# Fitting a nanobody to a ferredoxin-type domain

A loop phenylalanine with a glutamate on either side is the landmark of this site on a 2Fe-2S ferredoxin-type domain-containing protein from Pseudobdellovibrionaceae. The binder is a nanobody (VHH). All structures and binding effects here are computed, not measured in a lab.

Target sequence: MNFSFEGYPDLKFKEGETILEFAIRNQIPLNHSCGGNATCGTCRVLVTSNLEHLPERNEVEKEISEDRSFSEFERLACQLNCGPNLTVKLPD

Starting nanobody: QVQLQESGGGLVQAGGSLRLSCAASGSVSYVDQWGWYRQAPGKQREFVAISNSRSSYLAGSVKGRFTISRDNAKNTVYLQMNSLEPEDTAVYYCNVNVDLPQYWGQGTQVTVSA

Computed backbone of the complex, before any changes:
């Protein structure tokens, strides 16, 4: 029932932590060329859990998502917090 | 409770095709999001594909060779696998994501010989 990063079991997130911050803290090799400011779109993750309760993209993420033609399963790790019932994986 | 049954696995020569099916039964008033995973001996389970009613996403290693499709009237999802390679050998599992928990099938074996 917690946040899960596929391939990296048994890790706990901190309250308010973004998926990017979680990945850096746990040494998960997630690309991030812009330092988490969502200007480059390289911190992309694939959401493999149910999308129904996933927060809507904010304006910055919407712009990058349209620019990069993200599917609805693809989110920016710097713009999405860890949370219960959320599972993500590194993109291919 | 949701029960999933995969079928369609088997032995095929490299370059061949198989179509996997995953049928849902039980308390299945609505299932929108389906996934396919696979696990080869000695390896961790690997993502293959995910789909909902609007879109799908396939892993890069299978993009262009595999297609996911669905038949809502039968509560069934399909994985069409073309141009199979020996590296595709694995047990294939489908899953469905309803709020909680995820439901998984028992798996179907796919073996691709050189």
């Amino acid at each position: 029932m917690n946040f899960s990063f596929e391939g990296y079991p048994d890790l706990k997130f901190k309250e308010g932590e973004t998926i990017l911050e979680f990945a850096i803290r746990n040494q998960i090799p997630l690309n991030h060329s812009c330092g988490g400011n969502a200007t480059c779109g390289t911190c992309r993750v694939l959401v493999t859990s149910n999308l129904e309760h996933l927060p809507e993209r904010n304006e910055v993420e919407k712009e990058i998502s349209e620019d990069r033609s993200f599917s609805e399963f693809e989110r920016l790790a710097c713009q999405l917090n860890c949370g219960p019932n959320l599972t993500v994986k590194l993109p291919d | 409770q949701v029960q999933l049954q995969e079928s369609g696995g088997g032995l095929v020569q490299a370059g061949g095709s198989l179509r996997l099916s995953c049928a849902a039964s039980g308390s299945v008033s609505y299932v929108d999001q389906w996934g396919w995973y696979r696990q080869a001996p000695g390896k961790q389970r690997e993502f293959v594909a995910i789909s909902n009613s609007r879109s799908s996403y396939l892993a890069g290693s299978v993009k262009g060779r595999f297609t996911i499709s669905r038949d809502n009237a039968k509560n069934t999802v399909y994985l069409q696998m073309n141009s199979l390679e020996p590296e595709d050998t694995a047990v294939y599992y489908c899953n469905v994501n309803v709020d909680l928990p995820q439901y998984w099938g028992q798996g179907t074996q796919v073996t691709v010989s050189a």

Numbering runs sequentially along each chain, without an antibody scheme. That phenylalanine is target F73, and binder I50 and N52 start against it. Binder N52, R54 and S55 converge on target E72, while binder Q33 and N97 hydrogen bond to the backbone of the target loop running from T48 to H53. Each trial mutates the current lead, the best design so far, and is compared with it.

## CDR2 around target E72 and F73

Following S55F/L100Y, the complex is predicted to be much less stable. Binder S55 in CDR2 hydrogen bonds to target E72, and L100 in CDR3 rests against target M1. The variant has no reliable docked position. Phenylalanine cannot replace a hydroxyl's bond to a carboxylate, which may matter, though either mutation could be responsible.

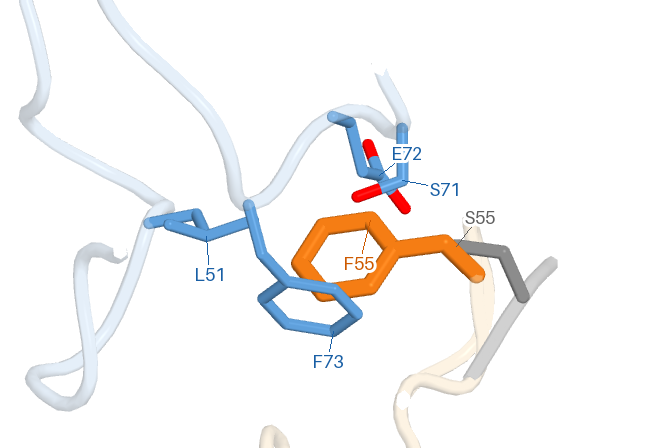
S55F near target E72 and F73, overlaid on the earlier design's pose, with the old side chain gray, the new one orange and target residues blue. In every panel, a dashed line is a polar contact in that particular model; the description keeps to bonds found in a majority of the models.

The CDR2 mutation S51G strengthens predicted binding and becomes the current lead. Serine and glycine both only graze target F73, and binder N97 actually loses a backbone hydrogen bond to target N50. The contacts don't explain the gain.

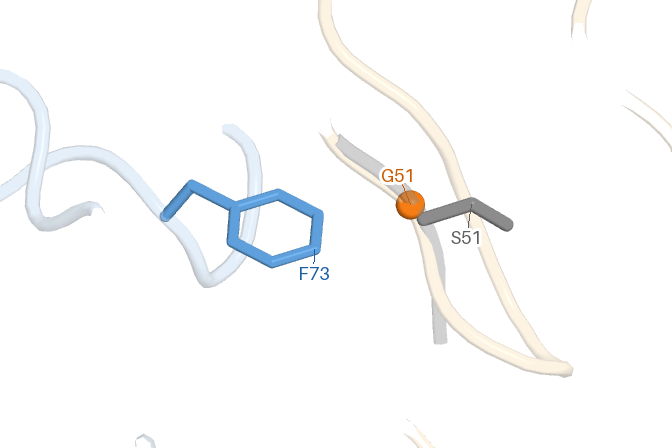
S51G beside target F73.

With R54K/Y57L, the binder's modelled hold loosens sharply. In CDR2, R54 forms a salt bridge with target E72, while Y57 hydrogen bonds to target R44 and lies against L46 and E74. The variant cannot be placed with confidence. Lysine keeps the charge but offers fewer hydrogen-bonding options, and leucine lacks both ring and hydroxyl, so both are suspects.

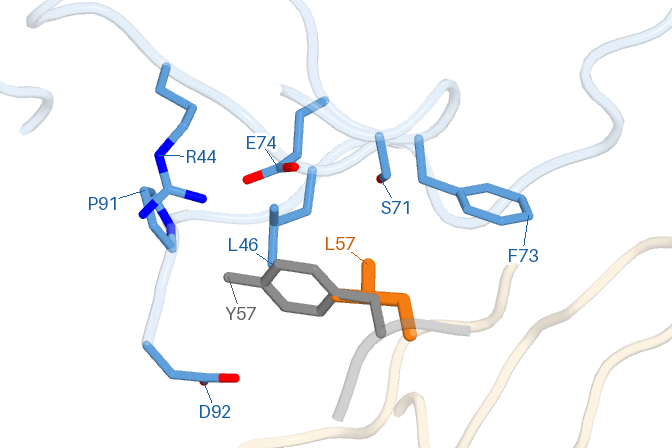
Y57L among target R44, L46, F73 and E74.

The Q33E/I50T mutant shows greatly diminished predicted binding. Binder Q33 in CDR1 hydrogen bonds to the backbone of target S49 and L51 and touches F73, while I50 in CDR2 sits against target T48 and F73. No trustworthy complex emerges. Glutamate gives up the amide's hydrogen-bond donor and threonine offers less nonpolar surface; either could hurt.

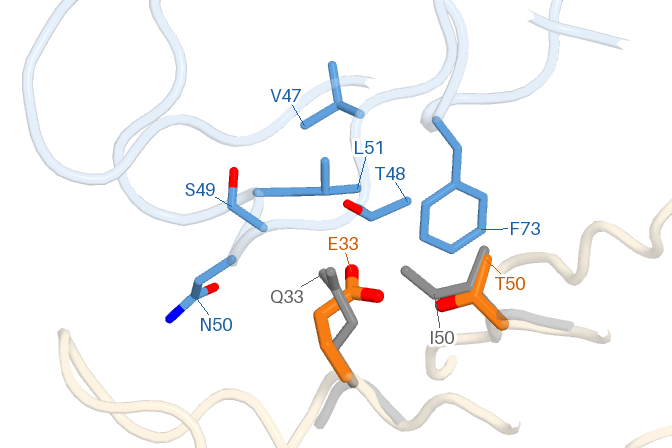
Q33E/I50T overlaid on the earlier design's pose, near target T48, S49, L51 and F73.

Against the current lead, S55W/A59N loses heavily on predicted affinity. Binder A59, further along CDR2, only brushes target D92, whereas S55 bonds to target E72. The variant's placement is uncertain. An indole may be too large for the serine's spot, but A59N could contribute too.

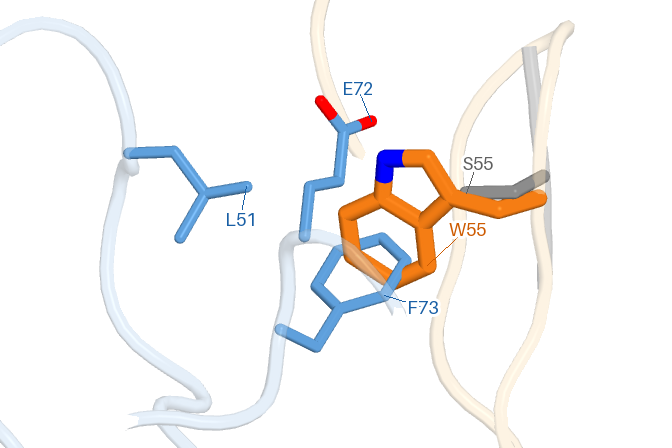
S55W overlaid on the earlier design's pose, near target L51, E72 and F73.

## The patch at target L46, E74 and D92

Within the binder, Y57R greatly decreases expected affinity, and here one mutation accounts for the result. The tyrosine covers target L46 and E74 and bonds to R44; the arginine variant finds no dependable binding mode. Arginine might seem a good partner for E74, but it probably covers the leucine poorly and brings positive charge near R44.

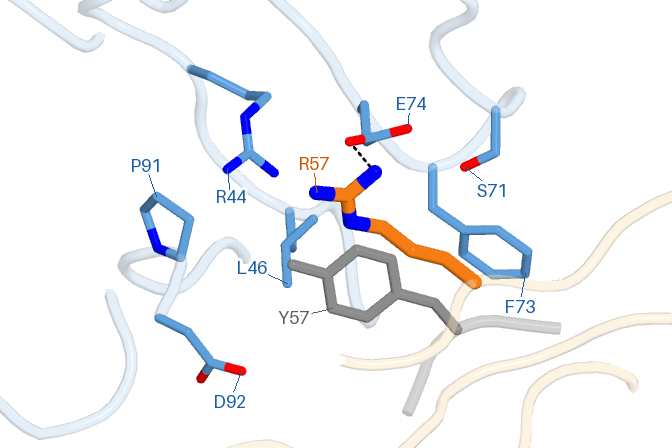
Y57R among target R44, L46 and E74.

Following S55Y/L58R, the modelled complex is far less stable. Binder L58 in CDR2 has only a glancing contact with target D92, and the variant docks too uncertainly to show whether arginine reaches that acid. Tyrosine retains a hydroxyl at position 55, but probably holds it too far out to reproduce the serine's bond to target E72. The two effects cannot be separated.

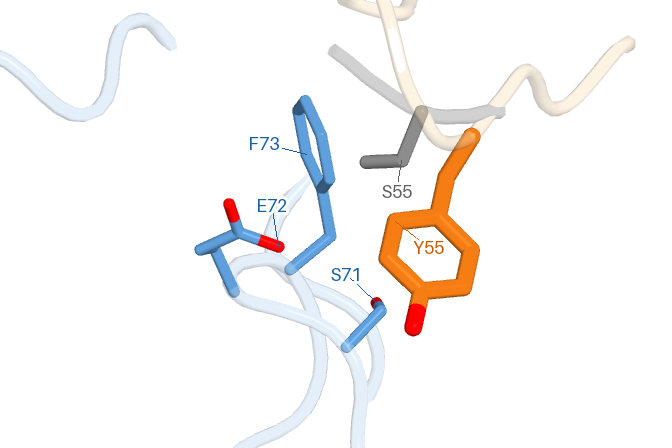
S55Y near target S71, E72 and F73.

In CDR2, Y57N weakens predicted binding. Asparagine still touches target L46 and finds a hydrogen bond to S71, but gives up the contacts with R44 and E74. Binder R54 settles against target E72 while S55 loses its bond there. The new polar contact apparently cannot make up for the ring's coverage.

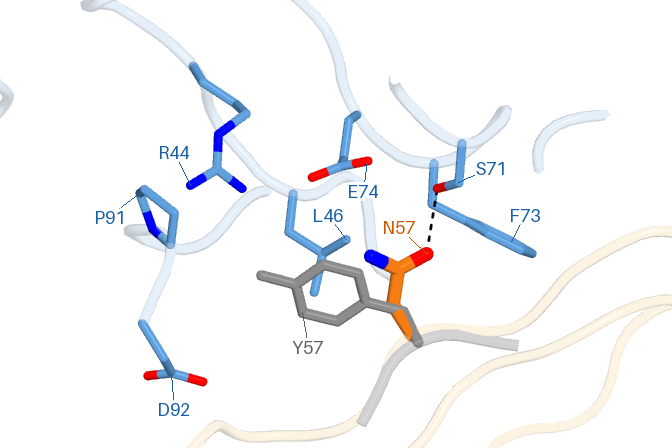
Y57N among target R44, L46, S71 and E74.

## CDR3, CDR1 and the target's T48–H53 loop

With N97Y/Q102R, both in CDR3, the predicted hold tightens, and this becomes the current lead. Binder N97 bonds to the backbone of target T48 and touches S49; tyrosine instead lies across S49 and N50. Binder Q102 has no consistent partner, and arginine only skims target E6 and T48.

Elsewhere, binder D32 and the D99 backbone gain hydrogen bonds to target N50, and L100 meets target H53. Binder Q33 and N52 lose touch with target F73, and Y57 drops its bond to target R44. Broader coverage of the loop plausibly outweighs those losses, though neither mutation is tested alone.

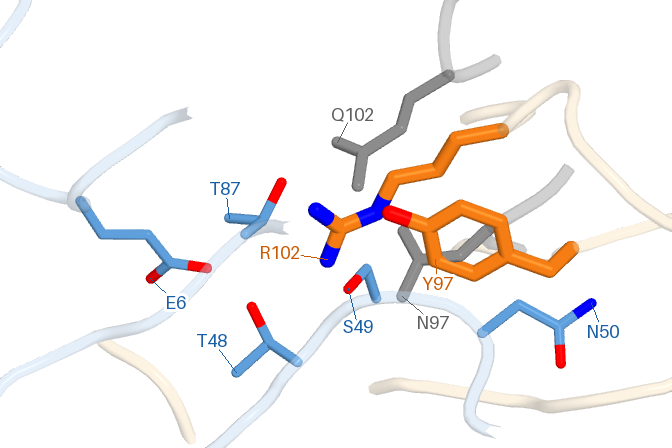
N97Y/Q102R near target E6, T48, S49 and N50.

For the N52F/L100H mutant, computed binding is severely diminished. Binder N52 in CDR2 hydrogen bonds to target E72, and L100 now nestles against target H53 and N85. No credible docking results. Phenylalanine removes a donor to the glutamate and histidine makes a nonpolar contact more polar, so the cause is ambiguous.

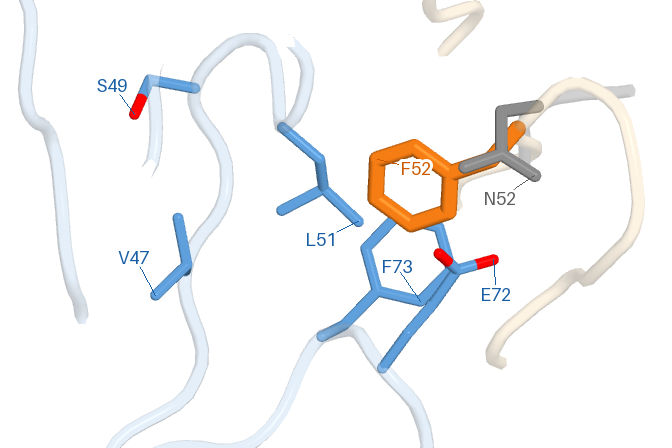
N52F overlaid on the earlier design's pose, near target L51, E72 and F73.

Compared with the current lead, Q33L loses on predicted affinity. The glutamine now bonds to the backbone of target T48, S49 and L51, whereas leucine can only lean against S49, N50 and F73. Binder N52 regains target F73 and Y57 regains target R44, but D32 and D99 lose their bonds to target N50, and D99 its bond to H53. In this background, the added packing seems not to repay the lost hydrogen bonds.

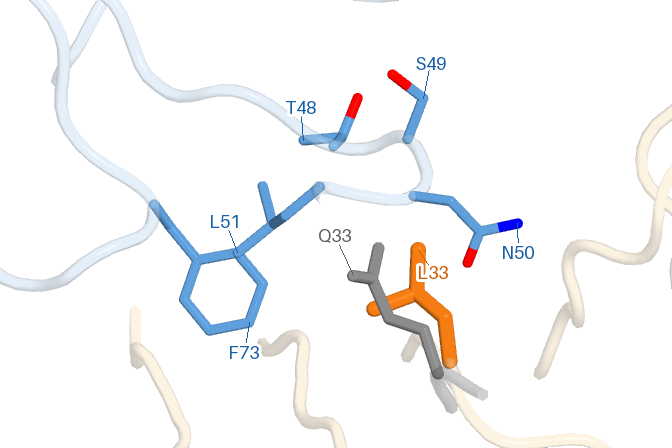
Q33L beside target S49, N50, L51 and F73.

The I50Y/D99H change cuts the binder's expected affinity drastically. Binder I50 fits against target T48 and F73, while D99 in CDR3 bonds to target H53 and, through its backbone, to N50. The variant has no well-defined position on the target. Tyrosine may crowd the isoleucine's space, or histidine may be a poorer partner for H53.

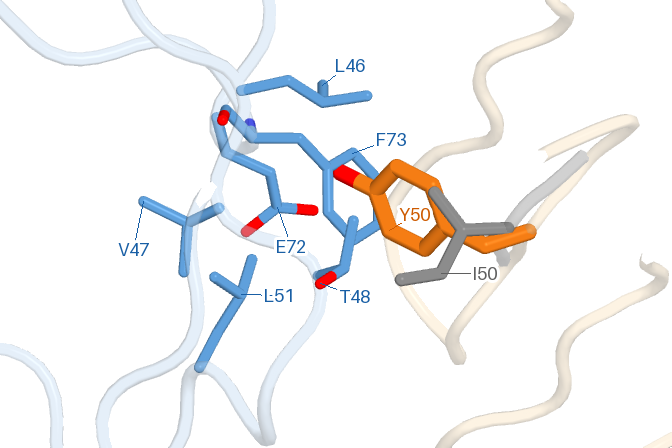
I50Y overlaid on the earlier design's pose, near target T48 and F73.

## The residues surrounding target F73

Following G51W/S55Y, the complex is predicted to be far less stable. Binder G51 makes only marginal contact with target F73, and S55 supplies its bond to target E72. With the variant's placement unresolved, crowding of CDR2 by the large rings is only an inference. Every aromatic tried at position 55 fares badly, though always alongside another mutation.

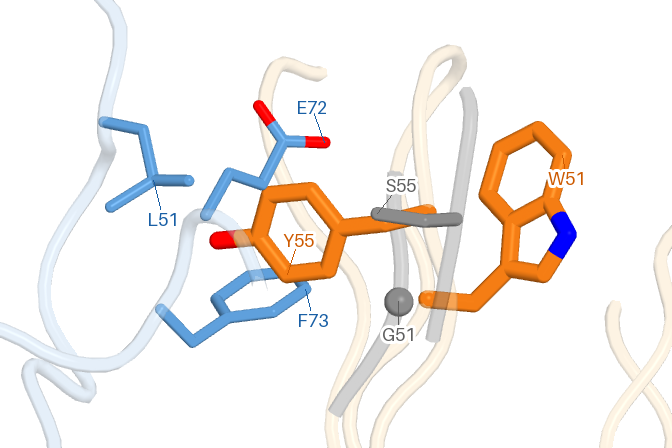
G51W/S55Y overlaid on the earlier design's pose, near target L51, E72 and F73.

Spanning CDR1 and CDR2, Q33L/G51V strengthens predicted binding and becomes the current lead. Leucine again trades the glutamine's bonds to the target backbone for contact with S49 and F73, while valine has no lasting target contact, not even glycine's slight one with F73. Binder N52 meets target F73 and R54 closes against target E72. Binder D32 loses its bond to target N50, but this time D99 keeps its bonds.

Since Q33L alone does worse in the same background, G51V makes the difference. Valine may help indirectly by shaping CDR2, although its effect without L33 is untested.

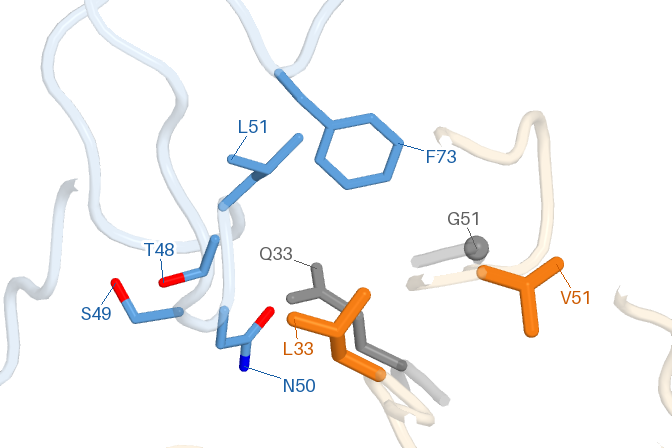
Q33L/G51V near target S49, L51 and F73.

With I50T/A59Q, the computed hold loosens greatly. Threonine keeps the isoleucine's contact with target F73 but loses T48, and glutamine, like alanine, scarcely reaches target D92. Binder R102 gains a hydrogen bond to target T48, yet D32 and the D99 backbone lose their contacts with target N50, and D32 moves away from the like-charged target E52. Reduced packing at position 50 is the likelier cause, consistent with Q33E/I50T, but I50T is never isolated.

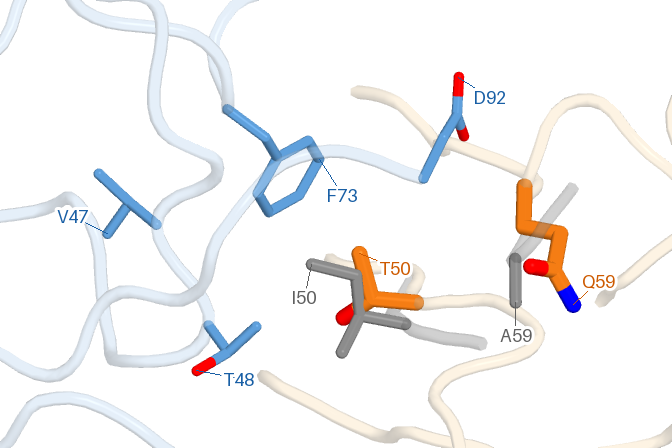
I50T/A59Q near target T48, F73 and D92.

The L33N/Y57D mutant has sharply diminished predicted binding. Binder L33 contacts target S49 and F73, while Y57 now covers target L46, F73 and E74. No convincing arrangement is found for the variant. Both mutations remove nonpolar surface around F73, and aspartate would put negative charge near E74, so either or both may be to blame.

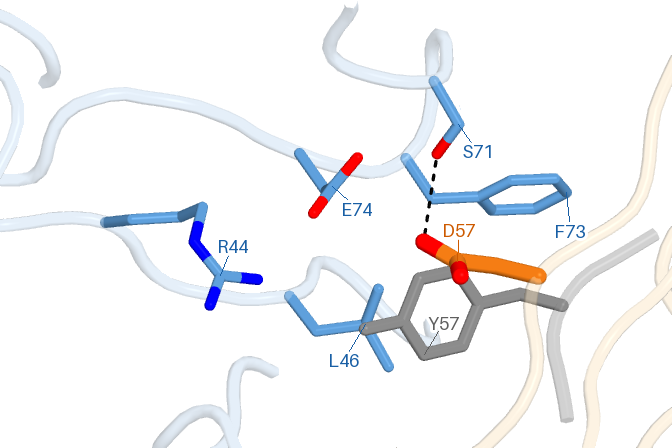
Y57D among target L46, F73 and E74.

## What this target wants

The best design overall comes from the Q33L/G51V trial and differs from the start by Q33L/S51V/N97Y/Q102R. Its predicted binding is far better than the starting nanobody's, with moderate confidence in the interface.

Final nanobody: QVQLQESGGGLVQAGGSLRLSCAASGSVSYVDLWGWYRQAPGKQREFVAIVNSRSSYLAGSVKGRFTISRDNAKNTVYLQMNSLEPEDTAVYYCNVYVDLPRYWGQGTQVTVSA

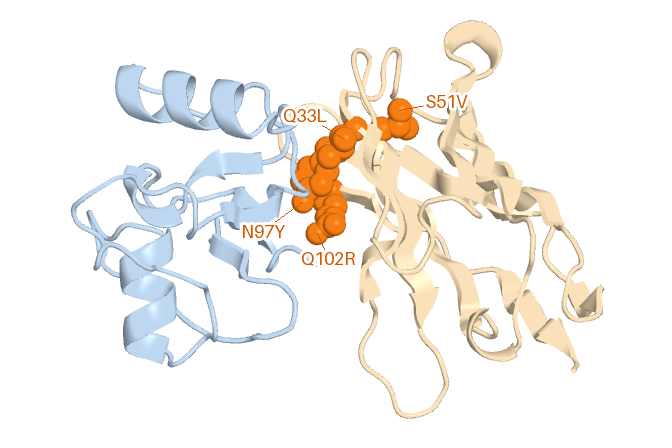
The whole final complex, with the target pale blue, the binder pale orange and side chains that differ from the start as orange spheres.

The predictions favor nonpolar coverage of target F73 and its neighbors by binder L33, I50 and Y57, with leucine at 33 paying off only alongside V51. The clearest preference is tyrosine at 57, apparently for its ring, since its bond to target R44 is dispensable. At target E72, they favor keeping the hydrogen-bond donors N52 and S55 and the positive R54.

Along the target's T48–H53 loop, the favored set is aromatic Y97, hydrogen-bonding D99 and nonpolar L100, with R102 carried along. The binder's framework also contributes, untested by mutation: Y37 bonds to target E6, F47 covers target L46, T48 and K89, and the G60 backbone bonds to target D92.

The predictions argue against charged or small polar residues at binder position 57. On the weaker evidence of paired mutations, they also discourage aromatics at 52 or 55 and replacing I50 with either threonine or tyrosine.